Designing a minibinder against 6-carboxy-5,6,7,8-tetrahydropterin synthase

The target is a bacterial enzyme, 6-carboxy-5,6,7,8-tetrahydropterin synthase. The site is built mostly from strands, with loops and a few helix residues alongside, and it mixes charged side chains with histidines, aromatic rings and very small residues.

Target sequence: MEKEVCTLTRVYRFSAAHRLHSPRYSDEENRRIFGKCNNPKGHGHDYYIEVTVTGNIDSETGMIVSVDYLDRVVKEIIDELDHKRLDIEVPYFMEFQPSGENIVKYLWLQLEQRIKGVKLFHLKLWETRDNYFEFFKEE

The starting binder, 64 residues long: QDDDDPVETTQKVFDEDGNELASVTLRTPYKNGAHEYDIDETEDAYEFTFYLRDGNSTTIEVPK

Folding the sequences together gives this model.
Amino acid sequence: MEKEVCTLTRVYRFSAAHRLHSPRYSDEENRRIFGKCNNPKGHGHDYYIEVTVTGNIDSETGMIVSVDYLDRVVKEIIDELDHKRLDIEVPYFMEFQPSGENIVKYLWLQLEQRIKGVKLFHLKLWETRDNYFEFFKEE
Amino acid sequence: QDDDDPVETTQKVFDEDGNELASVTLRTPYKNGAHEYDIDETEDAYEFTFYLRDGNSTTIEVPK
């Protein structure tokens, strides 16, 4: 029997800067590996995050989740990153490189804990016009 | 958030000890954010270059 799936995607923007750097590499190795992201003064992006959730359609409201509720939960989390130098100002990224991969994974971990009543289905983080990072869990 | 509503991007420069040296704010339409921005240092200023999603760029100098 086929299972019906309904999703909602909302898109949010936040601004963040980062430096990717390893003390195990020479300065030349760091520049070669991380490129522009190694700038000690920082390098940044206006990120766009697509948040996709899934759930049952409520018979009274016709919705899987309140948009206002979802927006509040997501904005509380992305406000922690917004206008920040991630590797200096955000404790998680003092331990983990603030790469696009780790940022989207971090957002998944935070959202998964805080979203109630619906299930986090998929994240897509746009770092530049040309690249994005996706995160989801397979069954 | 309306696609044309202006939204702020704030960039900061830090020293090696994590102290903030300078900052700048750029307002862009929501849909036309800075997909990349860089900081260069000159003798007298920090230069922040913002590369917008529409292909335009702008540079802002902040005195030291």

The binder meets the site mainly through its first and third strands and the loop leading into the third. Every structure and binding outcome here comes from computation, and none has been measured. Each mutant is made from, and compared with, the best design so far, called the reference.

The binder bearing Q11F and Y30F is predicted to engage the target far more tightly than the starting design does. In the first strand, Gln11 only grazes the target's Ala17 and Gly44, whereas Phe11 rests against Ala17 and Gly42. In the loop, Tyr30 gives up its hydroxyl and a hydrogen bond to the backbone of the target's Arg13, but the remaining ring spreads its contact to Val11, Tyr12 and Tyr48. Both mutations add nonpolar contact, though this mutant cannot divide the credit. Both are carried forward.

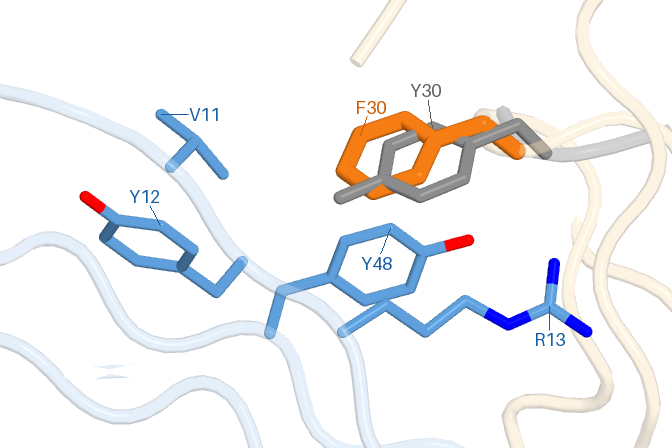
Y30F beside the target's Val11, Tyr12, Arg13 and Tyr48, with the old side chain gray, the new one orange and target residues blue. In every panel, a dashed line is a polar contact in that particular model; only those that persist from model to model count as bonds in the text.

Modelling places H35Y far below the reference. His35, in the third strand, lies against the target's Thr128 and Arg129. Tyrosine keeps Thr128 but loses Arg129, and its backbone bonds to the target's Asp46 instead of His45. The binder's Val7 and Thr28 also lose contacts with the target's Arg13, suggesting that the larger ring shifts the binder.

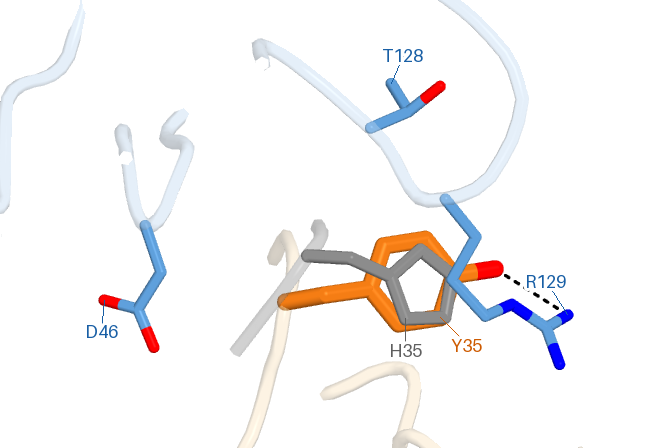
H35Y with the target's Asp46, Thr128 and Arg129.

With T9I, the predicted interaction is badly undermined. Thr9, in the first strand, hydrogen bonds to the target's Arg13 and Asp46, and isoleucine has no hydroxyl to offer these charged partners. The mutant cannot be placed reliably on the target, so this explanation rests on the old contacts alone.

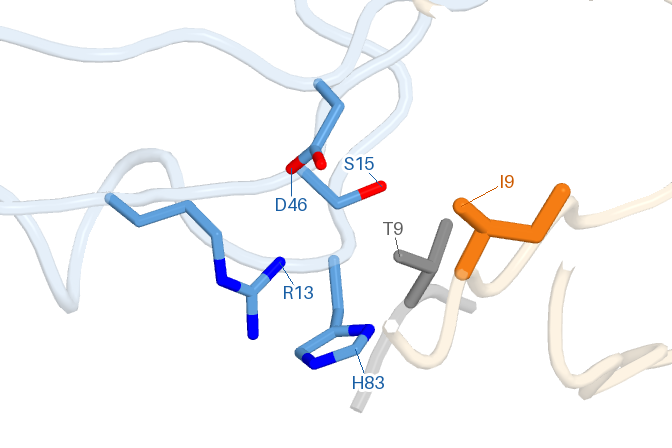
T9I with the target's Arg13, Ser15, Asp46 and His83.

For E8T together with T9I, the computed verdict is a greatly impaired binder. Position 8 hardly meets the target as either glutamate or threonine. Ile9 loses the hydrogen bonds to the target's Arg13 and Asp46, and the binder's Thr28 and Pro29 let go of that arginine too. Given its result alone, T9I is the likely cause.

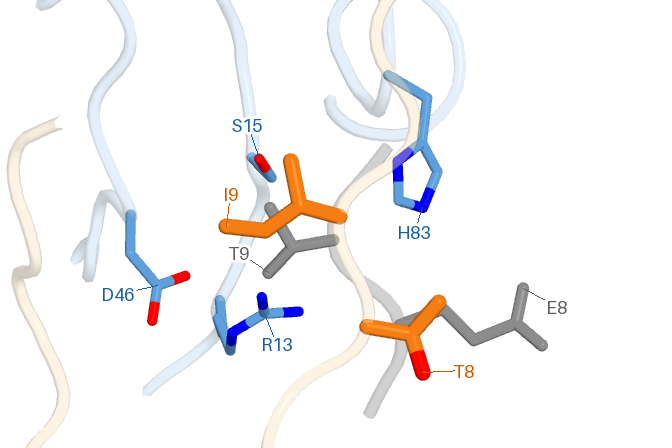
T9I and E8T near the target's Arg13, Ser15, Asp46 and His83.

Y37L leaves the binder's predicted hold tighter than that of the reference. Tyr37, in the third strand, hydrogen bonds to the target's Ser15 and the backbone of Ala16, and leans on His45. Leucine gives these up while keeping the backbone pairing and packing with the target's Gly44. Meanwhile, the binder's Phe11 gains contact with the target's His43 and Gly44, so the shorter side chain may give that ring room to settle. Y37L joins the reference.

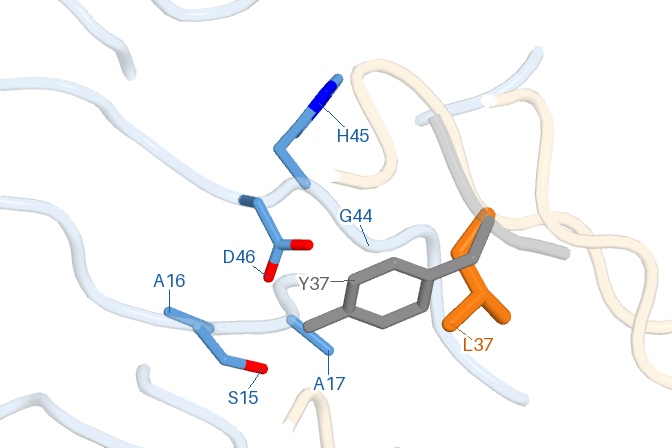
Y37L with the target's Ser15, Ala16, Ala17, Gly44, His45 and Asp46.

The K12Y mutant is expected to bind much less tightly than the reference. Lys12, in the first strand, forms a salt bridge with the target's Glu89 and a hydrogen bond to the backbone of His83. Tyrosine merely lies against His83, apparently a poor exchange for a flexible, positive side chain beside an acidic partner.

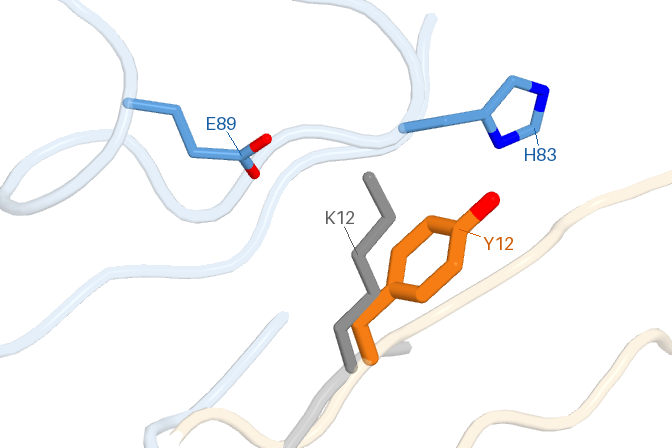
K12Y with the target's His83 and Glu89.

The prediction puts V13A about level with the reference. Val13, in the first strand, sits against the target's Lys41, which alanine scarcely reaches. Nearby contacts reshuffle without an evident net cost, so this packing seems dispensable. The reference keeps valine.

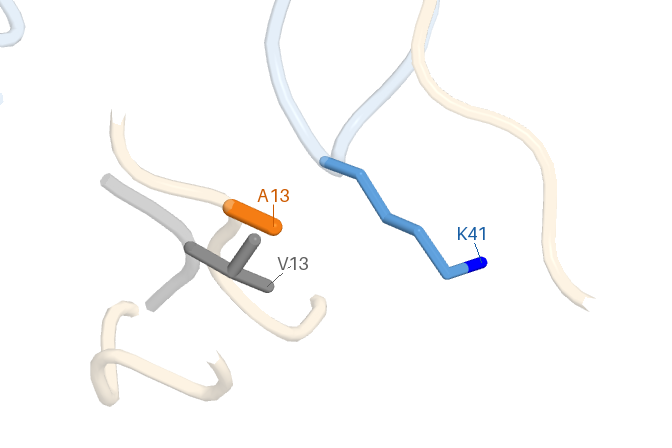
V13A beside the target's Lys41.

F14E and E36Q together sharply weaken the modelled interaction. Phe14, in the first strand, covers the target's Arg85, Ile88 and Glu89. Glutamate abandons Arg85 and Ile88 and brings a negative charge close to Glu89. In the third strand, Gln36 stays against the target's His43 but loses the salt bridge that Glu36 makes with Lys36. Either mutation could contribute.

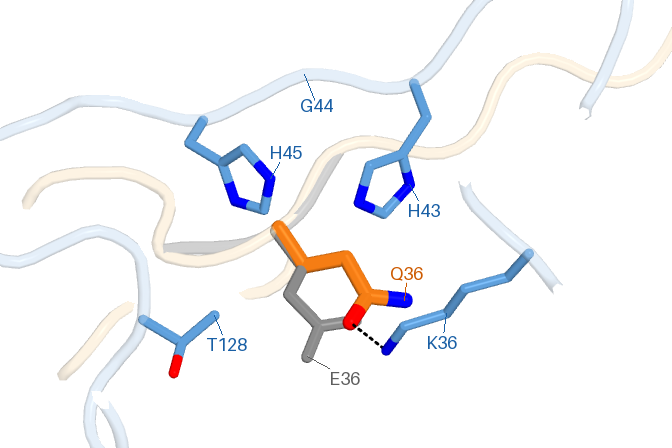
E36Q with the target's Lys36, His43, Gly44, His45 and Thr128.

The mutant combining F11R and G33K is predicted to be a far poorer binder. In the reference, Phe11 lies across the target's Ala17 and the stretch from Lys41 to Gly44, while the backbone of loop residue Gly33 bonds to the target's Tyr48. Long, positive side chains could disturb either spot, but there is no trustworthy model of this complex to show how.

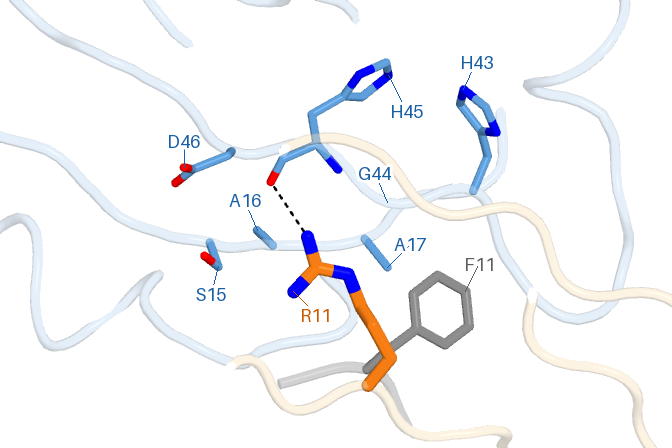
F11R with the target's Ser15 to Ala17 and His43 to Asp46.

T10I and E36M leave the predicted hold about as it was, and neither is kept. Ile10, in the first strand, still touches the target's His83 but loses threonine's hydrogen bonds. Met36 loses the salt bridge to the target's Lys36 and only skims the surface. Unless the mutations offset each other, these polar contacts matter little, which points toward F14E as the costlier half of the earlier pair with E36Q.

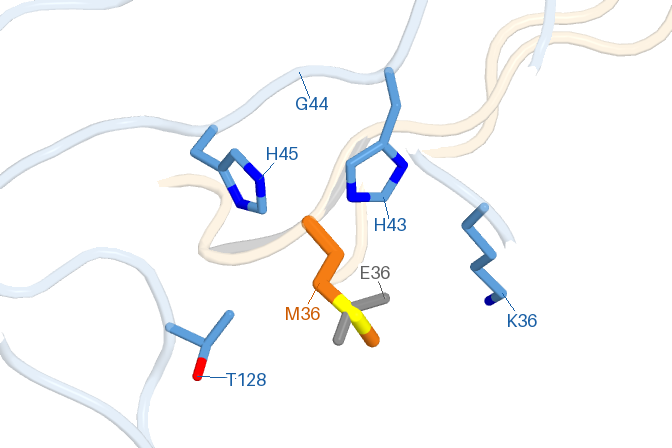
E36M with the target's Lys36, His43, Gly44, His45 and Thr128.

The binder carrying F30Y is predicted to engage the target less tightly than the reference does. The restored hydroxyl hydrogen bonds to the backbone of the target's Val11 and Arg13, but the ring no longer nestles against Val11, Tyr12 and Tyr48. This reversal isolates a benefit of Phe30, and suggests that broad packing is worth more here than added hydrogen bonds.

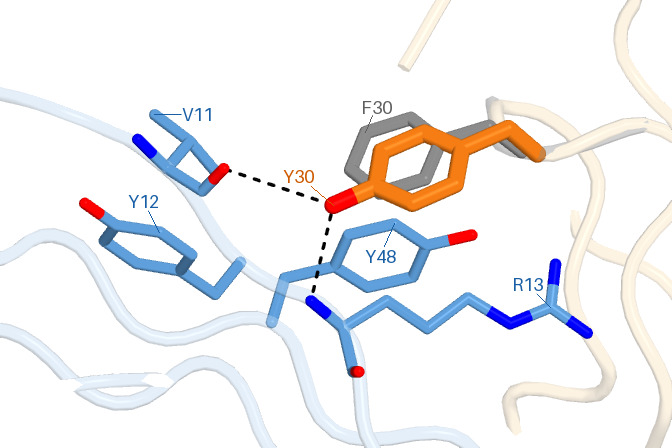
F30Y with the target's Val11, Tyr12, Arg13 and Tyr48.

Modelling ranks F11L with L37F far below the reference. Leu11 leaves the target patch around Ala17 and Gly44 and meets His83 instead. Phe37 keeps its backbone pairing and reaches the target's Ala16 and His45. The ring and the leucine have simply traded places, so the position of the bulk appears to matter more than overall greasiness.

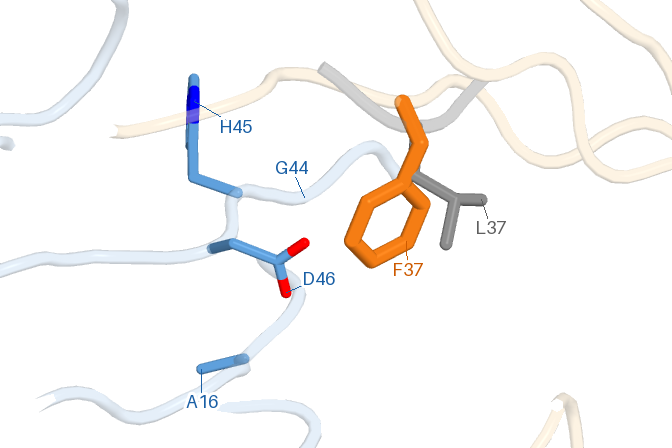
L37F with the target's Ala16, Gly44, His45 and Asp46.

L37R severely undermines the computed interaction. Arginine adds a salt bridge with the target's Asp46 and hydrogen bonds to Ser15 and the backbone of Ala16 and His45, while the binder's Phe11 loses the target's Gly44. These contacts alone do not explain so large a drop. Burying a charge may cost more than the new bonds repay, and arginine, like tyrosine, may crowd Phe11.

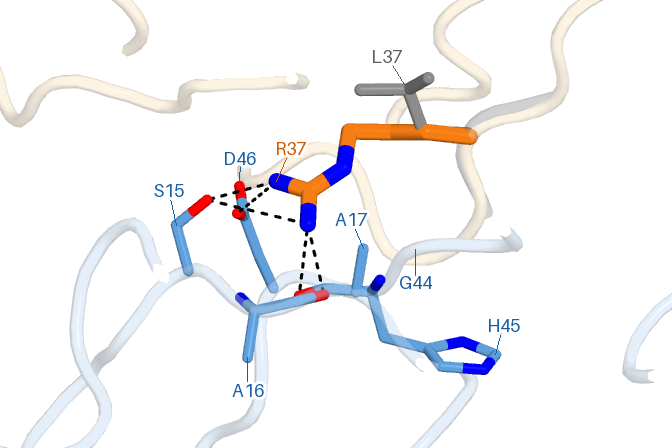
L37R with the target's Ser15, Ala16, Ala17, Gly44, His45 and Asp46.

For E8Y with F30E, the predicted verdict is a much weaker binder. Tyr8 remains at the fringe of the interface. Glu30 retains the backbone hydrogen bonds to the target's Arg13 and Tyr48 but none of phenylalanine's packing, making it the more likely source of the loss.

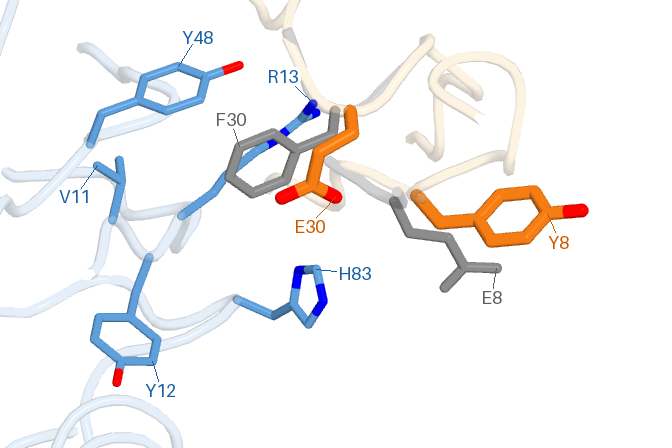
F30E and E8Y with the target's Val11, Tyr12, Arg13, Tyr48 and His83.

E8D and F30I leave the modelled hold far looser. Asp8, like glutamate, makes only glancing contact. Ile30 is nonpolar and still lies against the target's Arg13, but misses Val11, Tyr12 and Tyr48. A branched side chain seems unable to replace the flat ring, although the two mutations are not separated here.

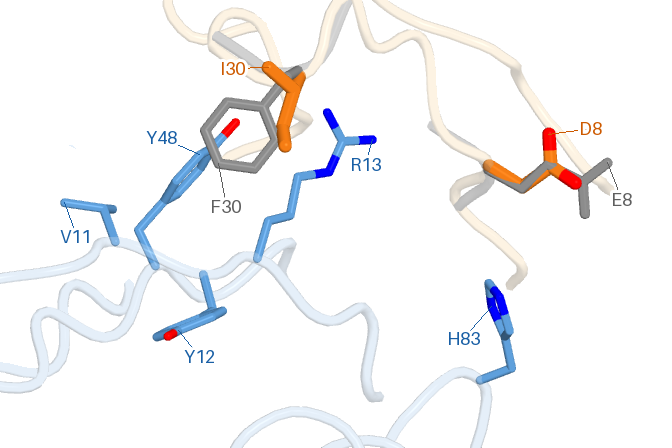
F30I and E8D with the target's Val11, Tyr12, Arg13, Tyr48 and His83.

With F30V alone, the binder is expected to engage far less tightly than the reference. Valine preserves the backbone bonds to the target's Arg13 and Tyr48 and loses the ring's packing. This supports the idea that position 30 needs aromatic size and shape, and fits the milder penalty for tyrosine.

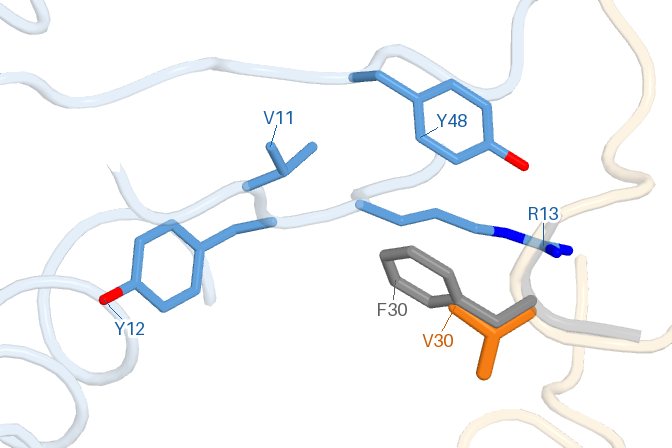
F30V with the target's Val11, Tyr12, Arg13 and Tyr48.

The prediction places T9S above the reference. Serine keeps threonine's hydrogen bonds to the target's Arg13 and Asp46 and adds another to Ser15, while giving up packing against Asp46. Removing the methyl group may let the hydroxyl sit better among these partners. The binder's Phe11 also shifts from the target's Ala17 toward Ser15 and Ala16. T9S is carried forward.

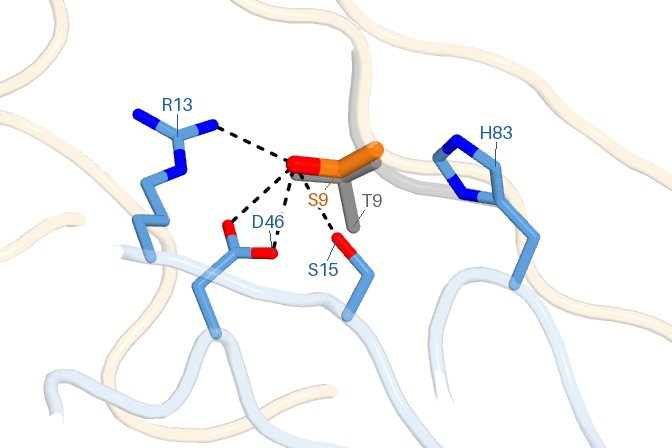
T9S with the target's Arg13, Ser15, Asp46 and His83.

With S9Y, the predicted interaction is greatly weakened. Tyrosine still hydrogen bonds to the target's Asp46 and presses against it and Ser15, but the bonds to Arg13 and Ser15 disappear, as does the backbone bond from the binder's Val7 to that arginine. A hydroxyl at the end of a large ring probably sits too far out to do serine's job.

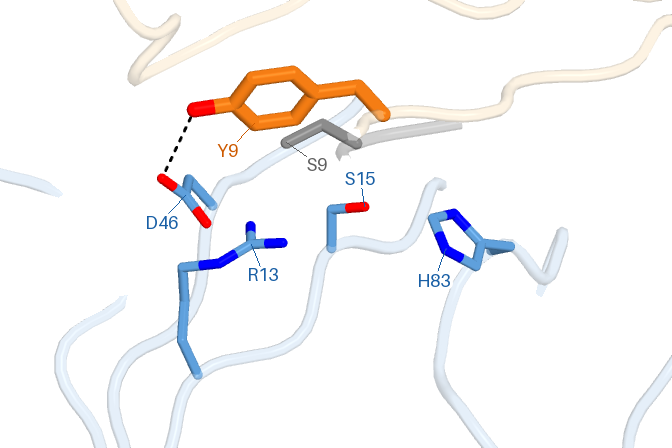
S9Y with the target's Arg13, Ser15, Asp46 and His83.

The best design overall carries T9S, Q11F, Y30F and Y37L. It is predicted to bind far better than the starting design, and its interface is modelled with confidence.

Final sequence: QDDDDPVESTFKVFDEDGNELASVTLRTPFKNGAHELDIDETEDAYEFTFYLRDGNSTTIEVPK

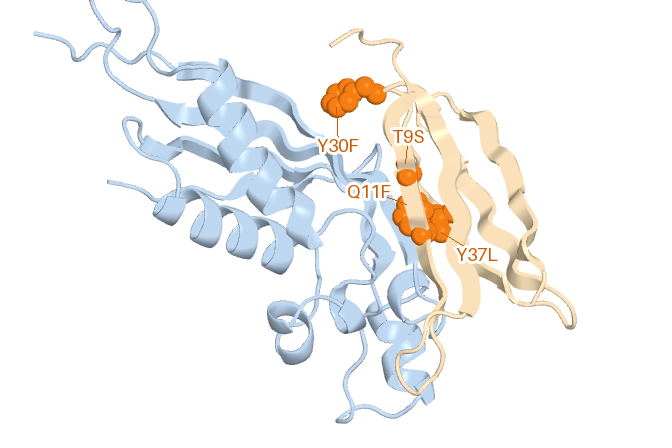
The whole final complex, with the target pale blue, the binder pale orange and side chains that differ from the start as orange spheres.

The predictions favor a binder with phenylalanine at position 30, spread over the target's Val11, Tyr12, Arg13 and Tyr48. They also favor phenylalanine at 11 alongside leucine at 37, near the target's Gly44, though Phe11 is never varied alone. Position 9 does best with a small hydroxyl side chain, serine ahead of threonine, among the target's Arg13, Ser15 and Asp46. Lysine at 12 suits the target's Glu89, histidine at 35 suits its Thr128 and Arg129, and the ring at 14 probably helps by covering its Ile88. Backbone hydrogen bonds from the binder's loop and third strand underlie all this, while positions 10, 13 and 36 look more tolerant.

The predictions disfavor losing the ring at 30, putting isoleucine or tyrosine at 9, placing tyrosine at 12 or 35, and probably bringing a negative charge near the target's Glu89. They also caution against chasing polar contacts for their own sake: at binder positions 30 and 37, a well-fitting nonpolar side chain is predicted to bind better than the alternatives that add hydrogen bonds.